Substitutions in a minibinder against a Chitinophaga DUF4397 domain-containing protein

The site on this Chitinophaga DUF4397 domain-containing protein combines aromatic rings with acidic loops and accessible backbone. A binder must cover the nonpolar surface while supplying partners for the polar groups from which it displaces water. All structures here are computed, and the effects on binding are predictions that no experiment has checked.

Target sequence: MPMKKIFLASTLLAASFACKKDSDSTRPDTKATPKDSLVTYTGVALYAKPNDPVNGRLFSTLSGKIYTDNAIPDTIGQHIDIAFNNFGAYSLFFTSPTDEATLGFKIPGARTSFVLNMPDAQVFSSAWFDTLRHASALDTLKITTDQESFEAANTPHVVLFRNAAGKRGAIKVKSFNQQLLIDVKVQY

Starting 94-residue minibinder: MRLRRYAAKVPAPKDEADKIVTVVLMLDAATGELAYAVVNFPDSPPGVPASPSGYDRVARVEAVREDDEVTARVVVEYKDGTRFTATGRQPNAA

Modelled complex:
């Protein structure tokens, strides 16, 4: 099939040095993710109770969905990025989905995330989160797992994470009153 | 109050021979003293509090941070009279 008959109805004549990048050899993906942007989830509501059949503590930044301990679809475990926990009145924290000891069970297929629950609050403030717009702003962050917790009294609070795919993100914890209300920004 | 997380494994009570219990410990970051504990028994729902209210097998949990700050000395005493000492460690500290 000569592409020349349809494509070159207008361009047959100009095999010029100003070749178009439109030829049928290589085409950009028309659904390419926006460069240097972040995926944003707002108003995600988590509950810490283990085995709660209605309210989940597990979150996937790939799907944007919350999962309960007892209803994890077969292949989702590898895409769960963070798990919310509340131990006592003053201890709110996120863990990797691989933290069996904290969760009390093993999530099949889970992979390690790195969660920094207590980054420097003078740098990673609520205002920093609100003005965060570019994926490249996260590229240099050193995100290692800590064993720290935060309190509802100190909300809003920022948590940093890096998921198993290497995507860096931030969580703004807005409030806690049995329900943890968060916003999430993460690299594509 | 800042709490830091440790975990330990201890033997189960007599009636669950050869099984392992996982204890998660929240220690005060300033004092190294235990503020809260969660005991995870085999084949039980996770997150059972160490408090004896509503749970019939744990009498007490004790813990204190060691000088290395990444381990803790942990004692679990069950109502059946058995008592175990273990080393608690910060999970994923490596």
């Amino acid at each position: 099939m000569p592409m020349k008959k349809i494509f070159l109805a207008s361009t047959l004549l100009a095999a010029s040095f100003a070749c178009k990048k439109d030829s049928d050899s290589t085409r950009p993906d028309t659904k390419a993710t926006p460069k240097d942007s972040l995926v944003t989830y707002t108003g995600v509501a988590l509950y810490a109770k283990p085995n709660d059949p209605v309210n989940g503590r597990l979150f996937s930044t790939l799907s944007g969905k919350i999962y309960t301990d007892n209803a994890i679809p077969d292949t989702i475990g590898q895409h769960i990025d963070i798990a919310f926990n509340n131990f006592g009145a003053y201890s709110l924290f996120f863990t990797s989905p691989t933290d069996e000891a904290t969760l009390g069970f093993k999530i099949p297929g889970a992979r390690t995330s790195f969660v920094l629950n207590m980054p420097d609050a003078q740098v990673f403030s609520s205002a920093w989160f609100d003005t965060l717009r570019h994926a490249s702003a996260l590229d240099t962050l050193k995100i290692t797992t800590d064993q720290e917790s935060f309190e509802a009294a100190n909300t809003p609070h920022v948590v940093l994470f890096r998921n198993a795919a290497g995507k860096r993100g931030a969580i703004k914890v807005k409030s806690f009153n049995q329900q943890l209300l968060i916003d999430v920004k993460v690299q594509y | 109050m800042r709490l830091r997380r440790y975990a330990a494994k201890v033997p189960a009570p007599k009636d669950e021979a050869d099984k392992i219990v996982t204890v998660v410990l929240m220690l005060d970051a300033a004092t190294g003293e235990l503020a809260y504990a969660v005991v995870n028994f085999p084949d039980s729902p996770p997150g059972v509090p160490a408090s004896p209210s509503g749970y019939d097998r744990v009498a007490r949990v004790e813990a204190v941070r060691e000088d290395d700050e990444v381990t803790a000395r942990v004692v679990v005493e069950y109502k059946d009279g058995t008592r175990f000492t273990a080393t608690g460690r910060q999970p994923n500290a490596a």

In the starting model, binder L3 and R5 in the first strand pair backbone to backbone with target S149 and Q147. Binder R2 and R4 form salt bridges with target E148, and R5 forms one with target D99. From the second and third strands, binder V24, M26, Y36 and V38 gather around target F87.

Each mutant is built from and compared with the reference, the best design so far, which is initially the starting sequence. Residues belong to the binder unless identified as the target's.

1. R5->L with Q90->L scores far below the reference. In the reference, R5 bridges to target D99, lies against target F93 and hydrogen bonds to target Q147, which loop residue Q90 also touches. Leucine side chains offer neither charge nor hydrogen bonds, a plausible cost here, but the mutant cannot be placed reliably and the two effects cannot be separated.

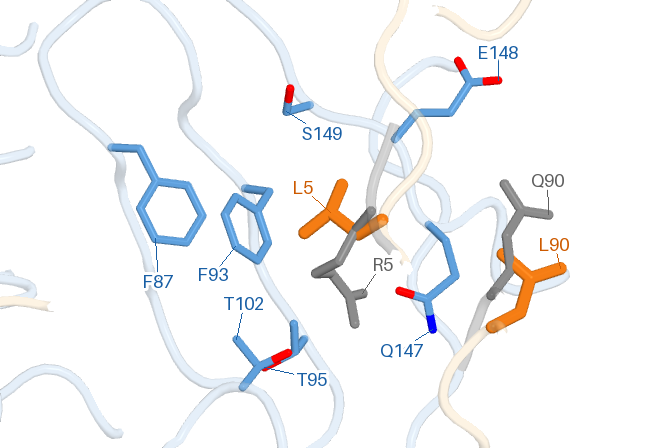
R5->L and Q90->L near target F93, T102 and Q147, with old side chains in gray, new ones in orange and target residues in blue. Throughout, dashed lines are the polar contacts of just the one model drawn; the discussion ignores those that don't recur across predictions.

2. R2->K has a strongly negative predicted effect. This loop residue keeps its salt bridge to target E148 and now also rests against it, but the binder shifts. Positive charge alone appears insufficient, perhaps because arginine's broad guanidinium group sets a geometry that lysine cannot reproduce.

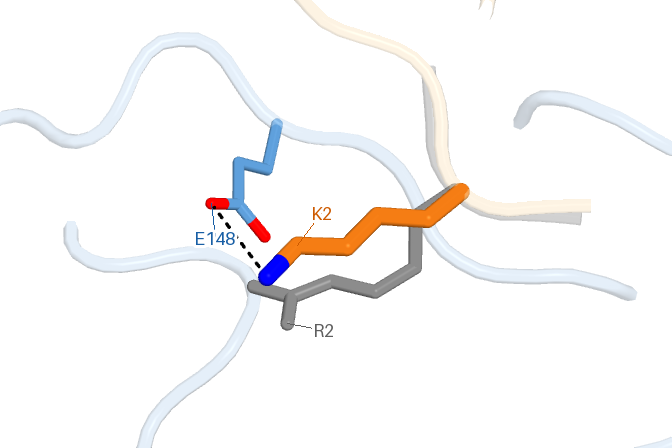
R2->K beside target E148, with the old binder superimposed on the new pose.

3. Together, L3->A, R4->E and Y36->T come out far behind in the prediction. A3 preserves the backbone bonds to target S149 and T36 still meets target F87, while the binder moves and R5 gains contact with target T102. E4 loses the salt bridge to target E148 and only grazes target Q147. Placing an acid beside this acidic loop is a likely contributor, though it is not isolated.

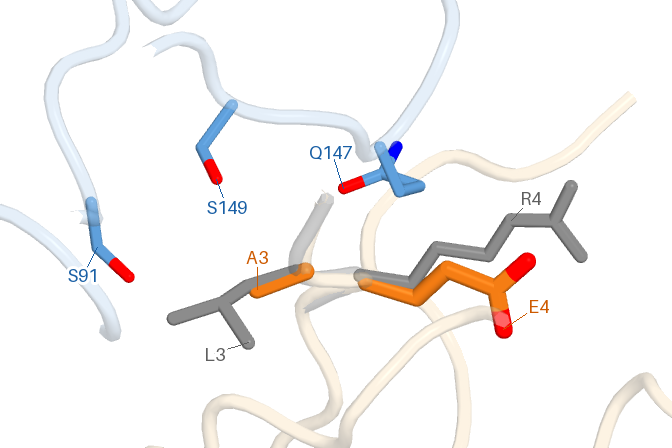
L3->A and R4->E near target S91, Q147 and S149, with the old binder superimposed on the new pose.

4. The combination V24->S, M26->V and P46->V is expected to hurt greatly. In the reference, V24 and M26 cover target F87, V24 also meets target A101, and P46 skims target P50 and L103. No dependable arrangement emerges for the mutant. Shorter or more polar side chains in the second strand may leave the aromatic ring poorly covered.

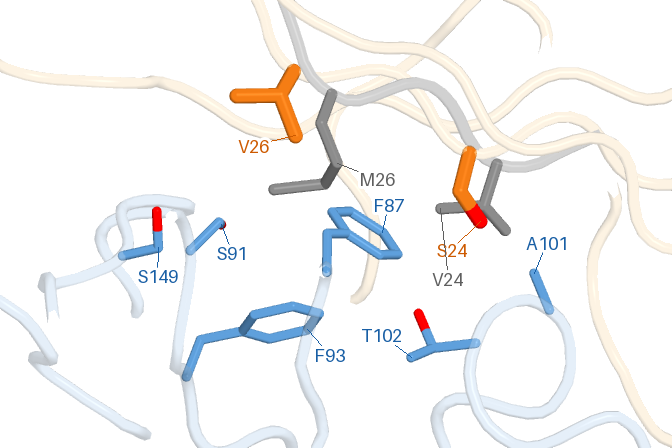
V24->S and M26->V near target F87, F93 and A101.

5. P46->W scores below the reference. Proline in this loop brushes target P50 and L103, and tryptophan makes equally marginal contact with target P50 and N51. The larger ring gains no substantial packing, but these contacts do not explain the decline.

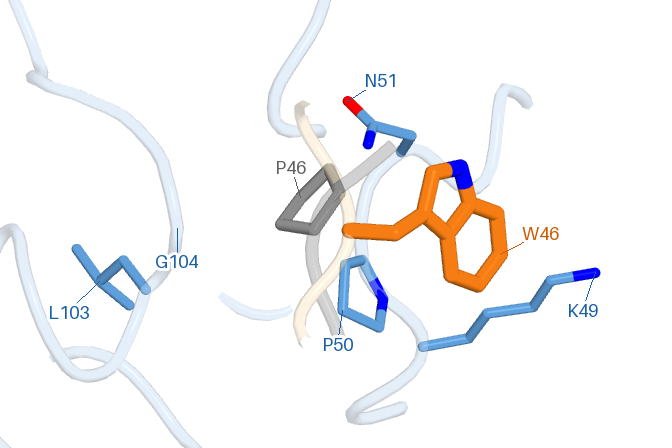
P46->W near target P50, N51 and L103.

6. M1->R, E33->R and N40->Y jointly come out ahead in the prediction, and all enter the reference. In the third strand, Y40 trades asparagine's hydrogen bond to the target A101 backbone for one to the target T102 backbone, and lies against target T102 and G104. R1 keeps the backbone bond to target E151, while position 33 has no persistent contact either way. Elsewhere, R5 gains packing with target T102, and P52 with target P50. Tyrosine's combination of ring and hydroxyl is a plausible source of the gain, but the result belongs to all three substitutions.

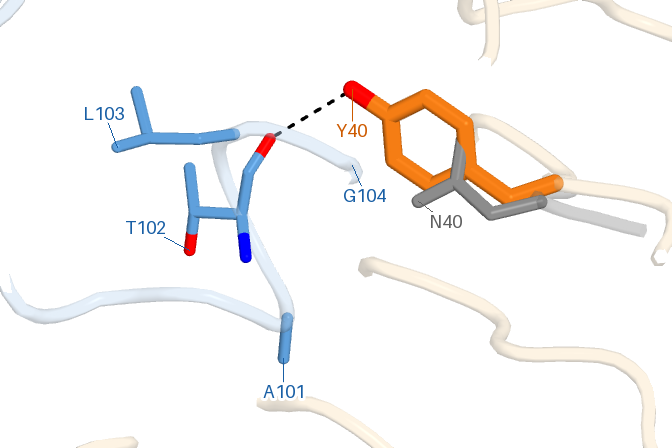
N40->Y beside target A101, T102, L103 and G104.

7. R2->F with R5->Q is predicted to destabilize the complex severely. The pair removes the charges that engage target E148 and D99, and the mutant's placement is uncertain. Glutamine can still hydrogen bond, but neither replacement can form a salt bridge, which may account for the loss.

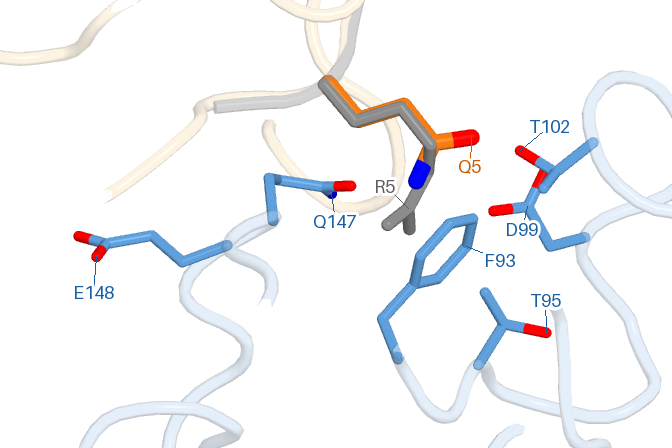
R5->Q near target F93, D99 and Q147, with the mutant overlaid on the earlier pose.

8. Y36->W scores far below the reference. Tyrosine rests on target F87, whereas tryptophan gives up that contact and scarcely reaches target Y90. Y40 also loses its packing against target T102. The bulkier indole seems to fit poorly into the cluster around target F87.

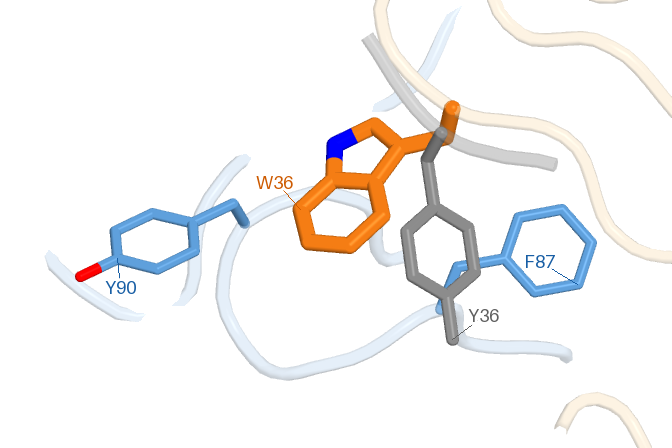
Y36->W near target F87 and Y90.

9. P52->S has a positive predicted effect and is carried forward. The proline's contact with target P50 disappears, and serine has no consistent partner in this model. Nearby, however, P46 settles against target F105 and G47 forms a backbone hydrogen bond with the backbone of target G104. Releasing proline's constraint may let the loop fit the target better.

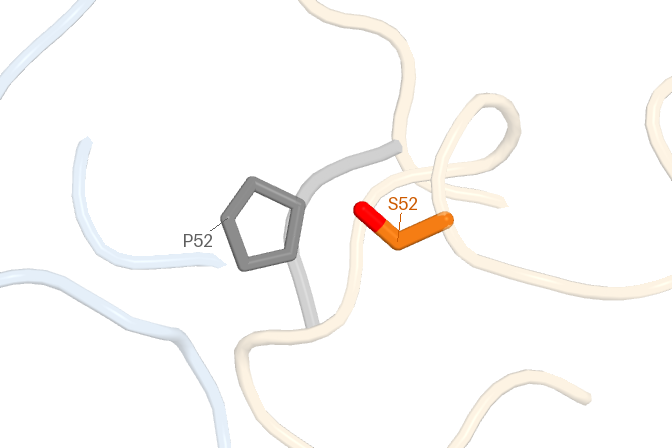
P52->S, with the old binder superimposed on the new pose and no target residue near enough to show.

10. R65->I with A93->M leaves the prediction essentially unchanged, so the reference stays. Position 65 has no regular target contact before or after, and M93 just reaches target Q147, which alanine does not. V24 gains packing with target T102 while R4 loses packing with target E148, changes that may offset each other.

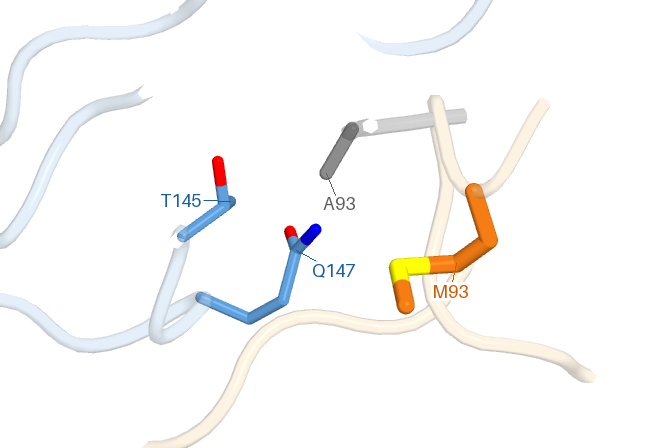
A93->M near target T145 and Q147.

11. For S52->P with A59->E, the predicted effect is strongly negative. Neither position holds a lasting target contact in either model, yet Y36 loses its packing with target G88, and Y40 with target T102. Restoring proline plausibly undoes the benefit seen in mutant 9, and glutamate in the fourth strand may add an indirect cost.

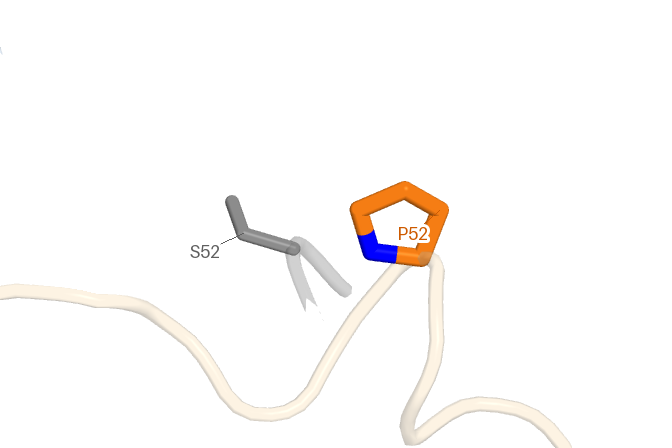
S52->P, with the old binder superimposed on the new pose and no target residue near enough to show.

12. R2->E with R5->K falls far behind in the prediction. Glutamate reverses the charge facing target E148. Lysine retains the charge facing target D99, but may not reproduce arginine's hydrogen bonds to target T102 and Q147 or its packing with target F93. Both explanations are inferences, since the mutant has no trustworthy pose.

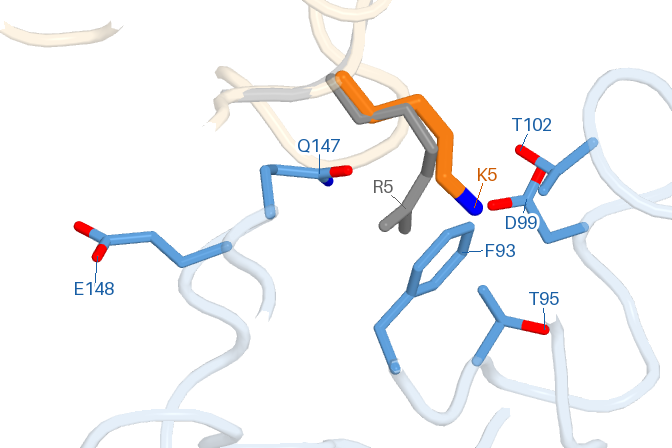
R5->K near target D99, T102 and Q147, with the mutant overlaid on the earlier pose.

13. T22->Y is expected to hurt substantially. Tyrosine keeps this second-strand position against target A101 and adds packing and a hydrogen bond with target E100, while Y40 also reaches target A101. The added contacts do not explain the outcome, although accommodating a large ring here may carry a cost.

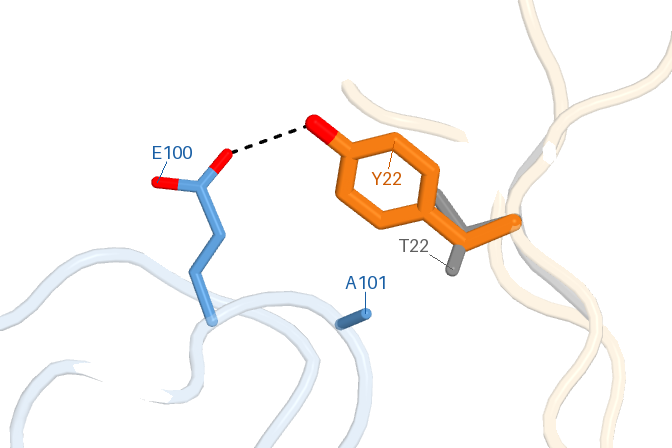
T22->Y beside target E100 and A101.

14. Combined, E16->R, A59->E and A93->M score far below the reference. None of the original residues consistently touches the target, and the mutant cannot be positioned with confidence, so contacts offer no explanation. A59->E also appears in mutant 11, which makes it suspect without establishing it as the cause.

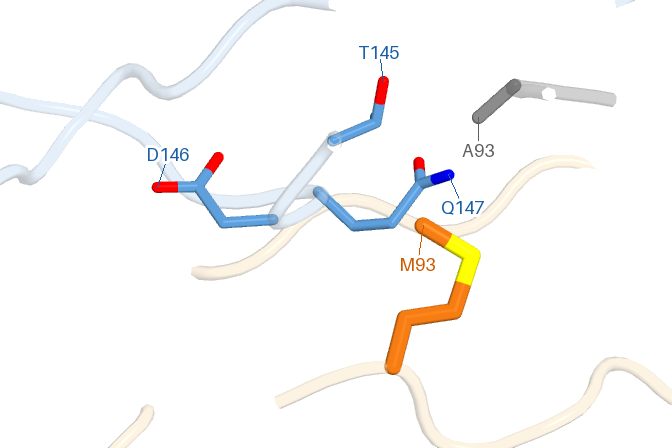
A93->M near target T145, D146 and Q147, with the mutant overlaid on the earlier pose.

15. Y36->F, V70->L and Q90->S together are predicted to destabilize the complex markedly. F36 stays on target F87 but exchanges target G88 for target S91. S90 still meets target Q147, which L70 grazes. R5 loses its packing and side-chain hydrogen bond with target Q147, gaining a backbone bond instead, and M26 leaves target F93. New contacts from R4 to target Q147 and from P91 to target T145 apparently do not compensate, and no single substitution can be blamed.

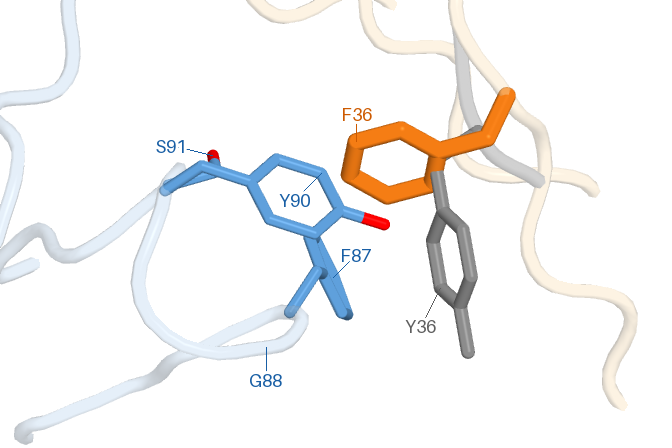
Y36->F near target F87, G88, Y90 and S91.

16. R57->P with A93->M is expected to help, and both join the reference. M93 now lies against target Q147, while binder loop position 57 remains without a stable target contact. The gain comes despite losing R4 packing with target E148 and the G47 bond to target G104. Methionine may add useful coverage, but it brings no net gain in mutant 10, so proline may contribute by shaping its loop.

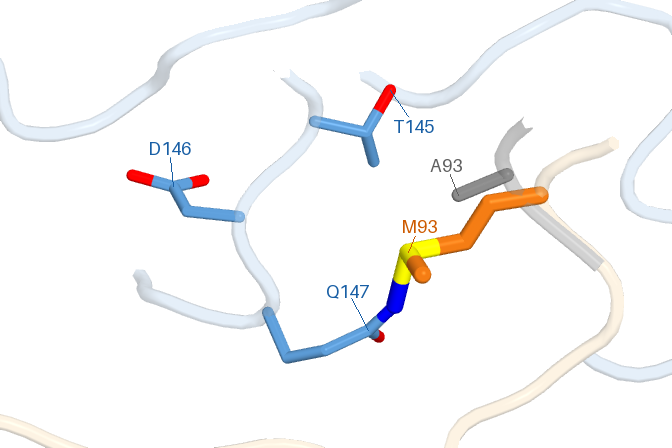
A93->M beside target T145, D146 and Q147.

17. R1->M, R33->E and Y40->N, which reverse the substitutions of mutant 6, come out far behind in the prediction. N40 returns to the target A101 backbone, giving up tyrosine's hydrogen bond and its packing across target T102, L103 and G104. V48 and P49 also lose target N51 and P50, respectively. M1 gains contact with target Y90 and V24 with target A101, while position 33 stays unengaged. This supports a role for Y40, again without isolating it.

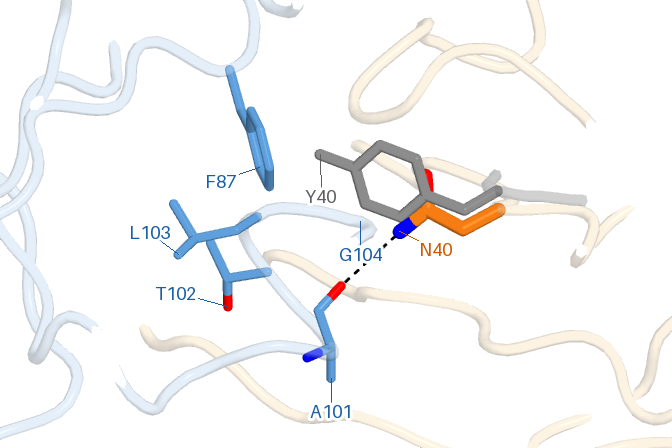
Y40->N near target A101, T102, L103 and G104.

18. R1->Y with P46->M has a large negative predicted effect. In the reference, R1 bonds to target E151 through its backbone and P46 sits against target D69 and F105. The mutant's binding mode is unresolved. Losing a positive charge near the acidic loop could matter, as could losing proline's compact, rigid ring.

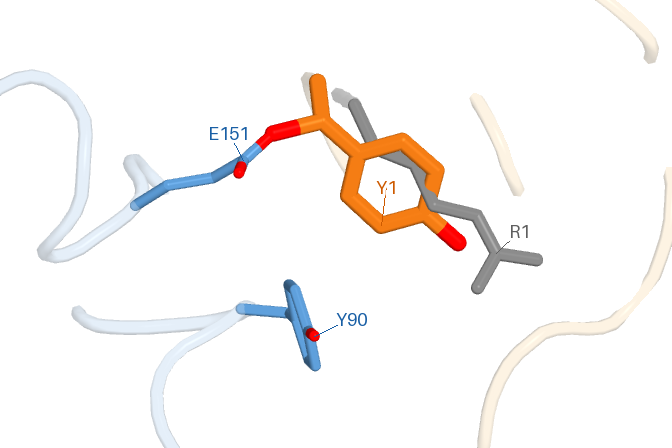
R1->Y near target Y90 and E151.

The best design overall is mutant 16, which scores far above the start and has a confidently predicted interface. It carries M1->R, E33->R, N40->Y, P52->S, R57->P and A93->M.

Final sequence: RRLRRYAAKVPAPKDEADKIVTVVLMLDAATGRLAYAVVYFPDSPPGVPASSSGYDPVARVEAVREDDEVTARVVVEYKDGTRFTATGRQPNMA

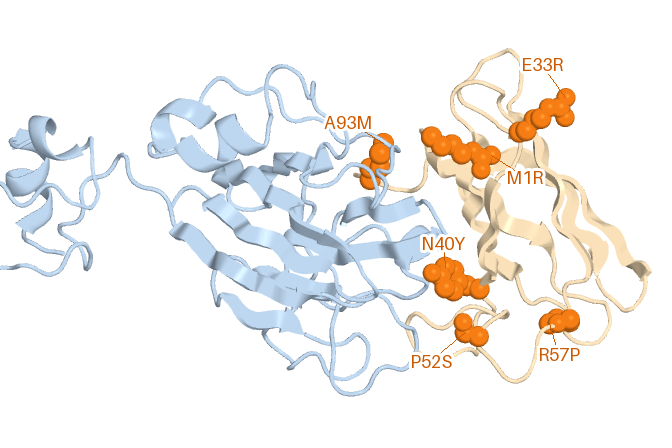
The whole final complex, with the target in pale blue, the binder in pale orange and side chains that differ from the start as orange spheres.

The predictions favor an arginine-rich first segment that pairs with the backbone of target Q147 and S149. R2 and R4 engage target E148, while R5 combines a salt bridge to target D99 with packing and hydrogen bonds. Beside it, they favor nonpolar coverage of target F87 and F93 by the cluster of V24, M26, Y36 and V38. The preferred designs also place Y40 along target T102 to G104, P46 against target F105, and serine at position 52. In the best design, Q90, P91 and M93 surround target Q147.

Single substitutions argue against lysine at position 2, tyrosine at 22 and tryptophan at 36 or 46. Combined substitutions suggest, less directly, avoiding replacement of R5, acids at positions 2, 4 or 59, and smaller side chains around target F87. Overall, the models favor arginine facing the target's acids and closely fitted hydrophobic side chains over its aromatic rings.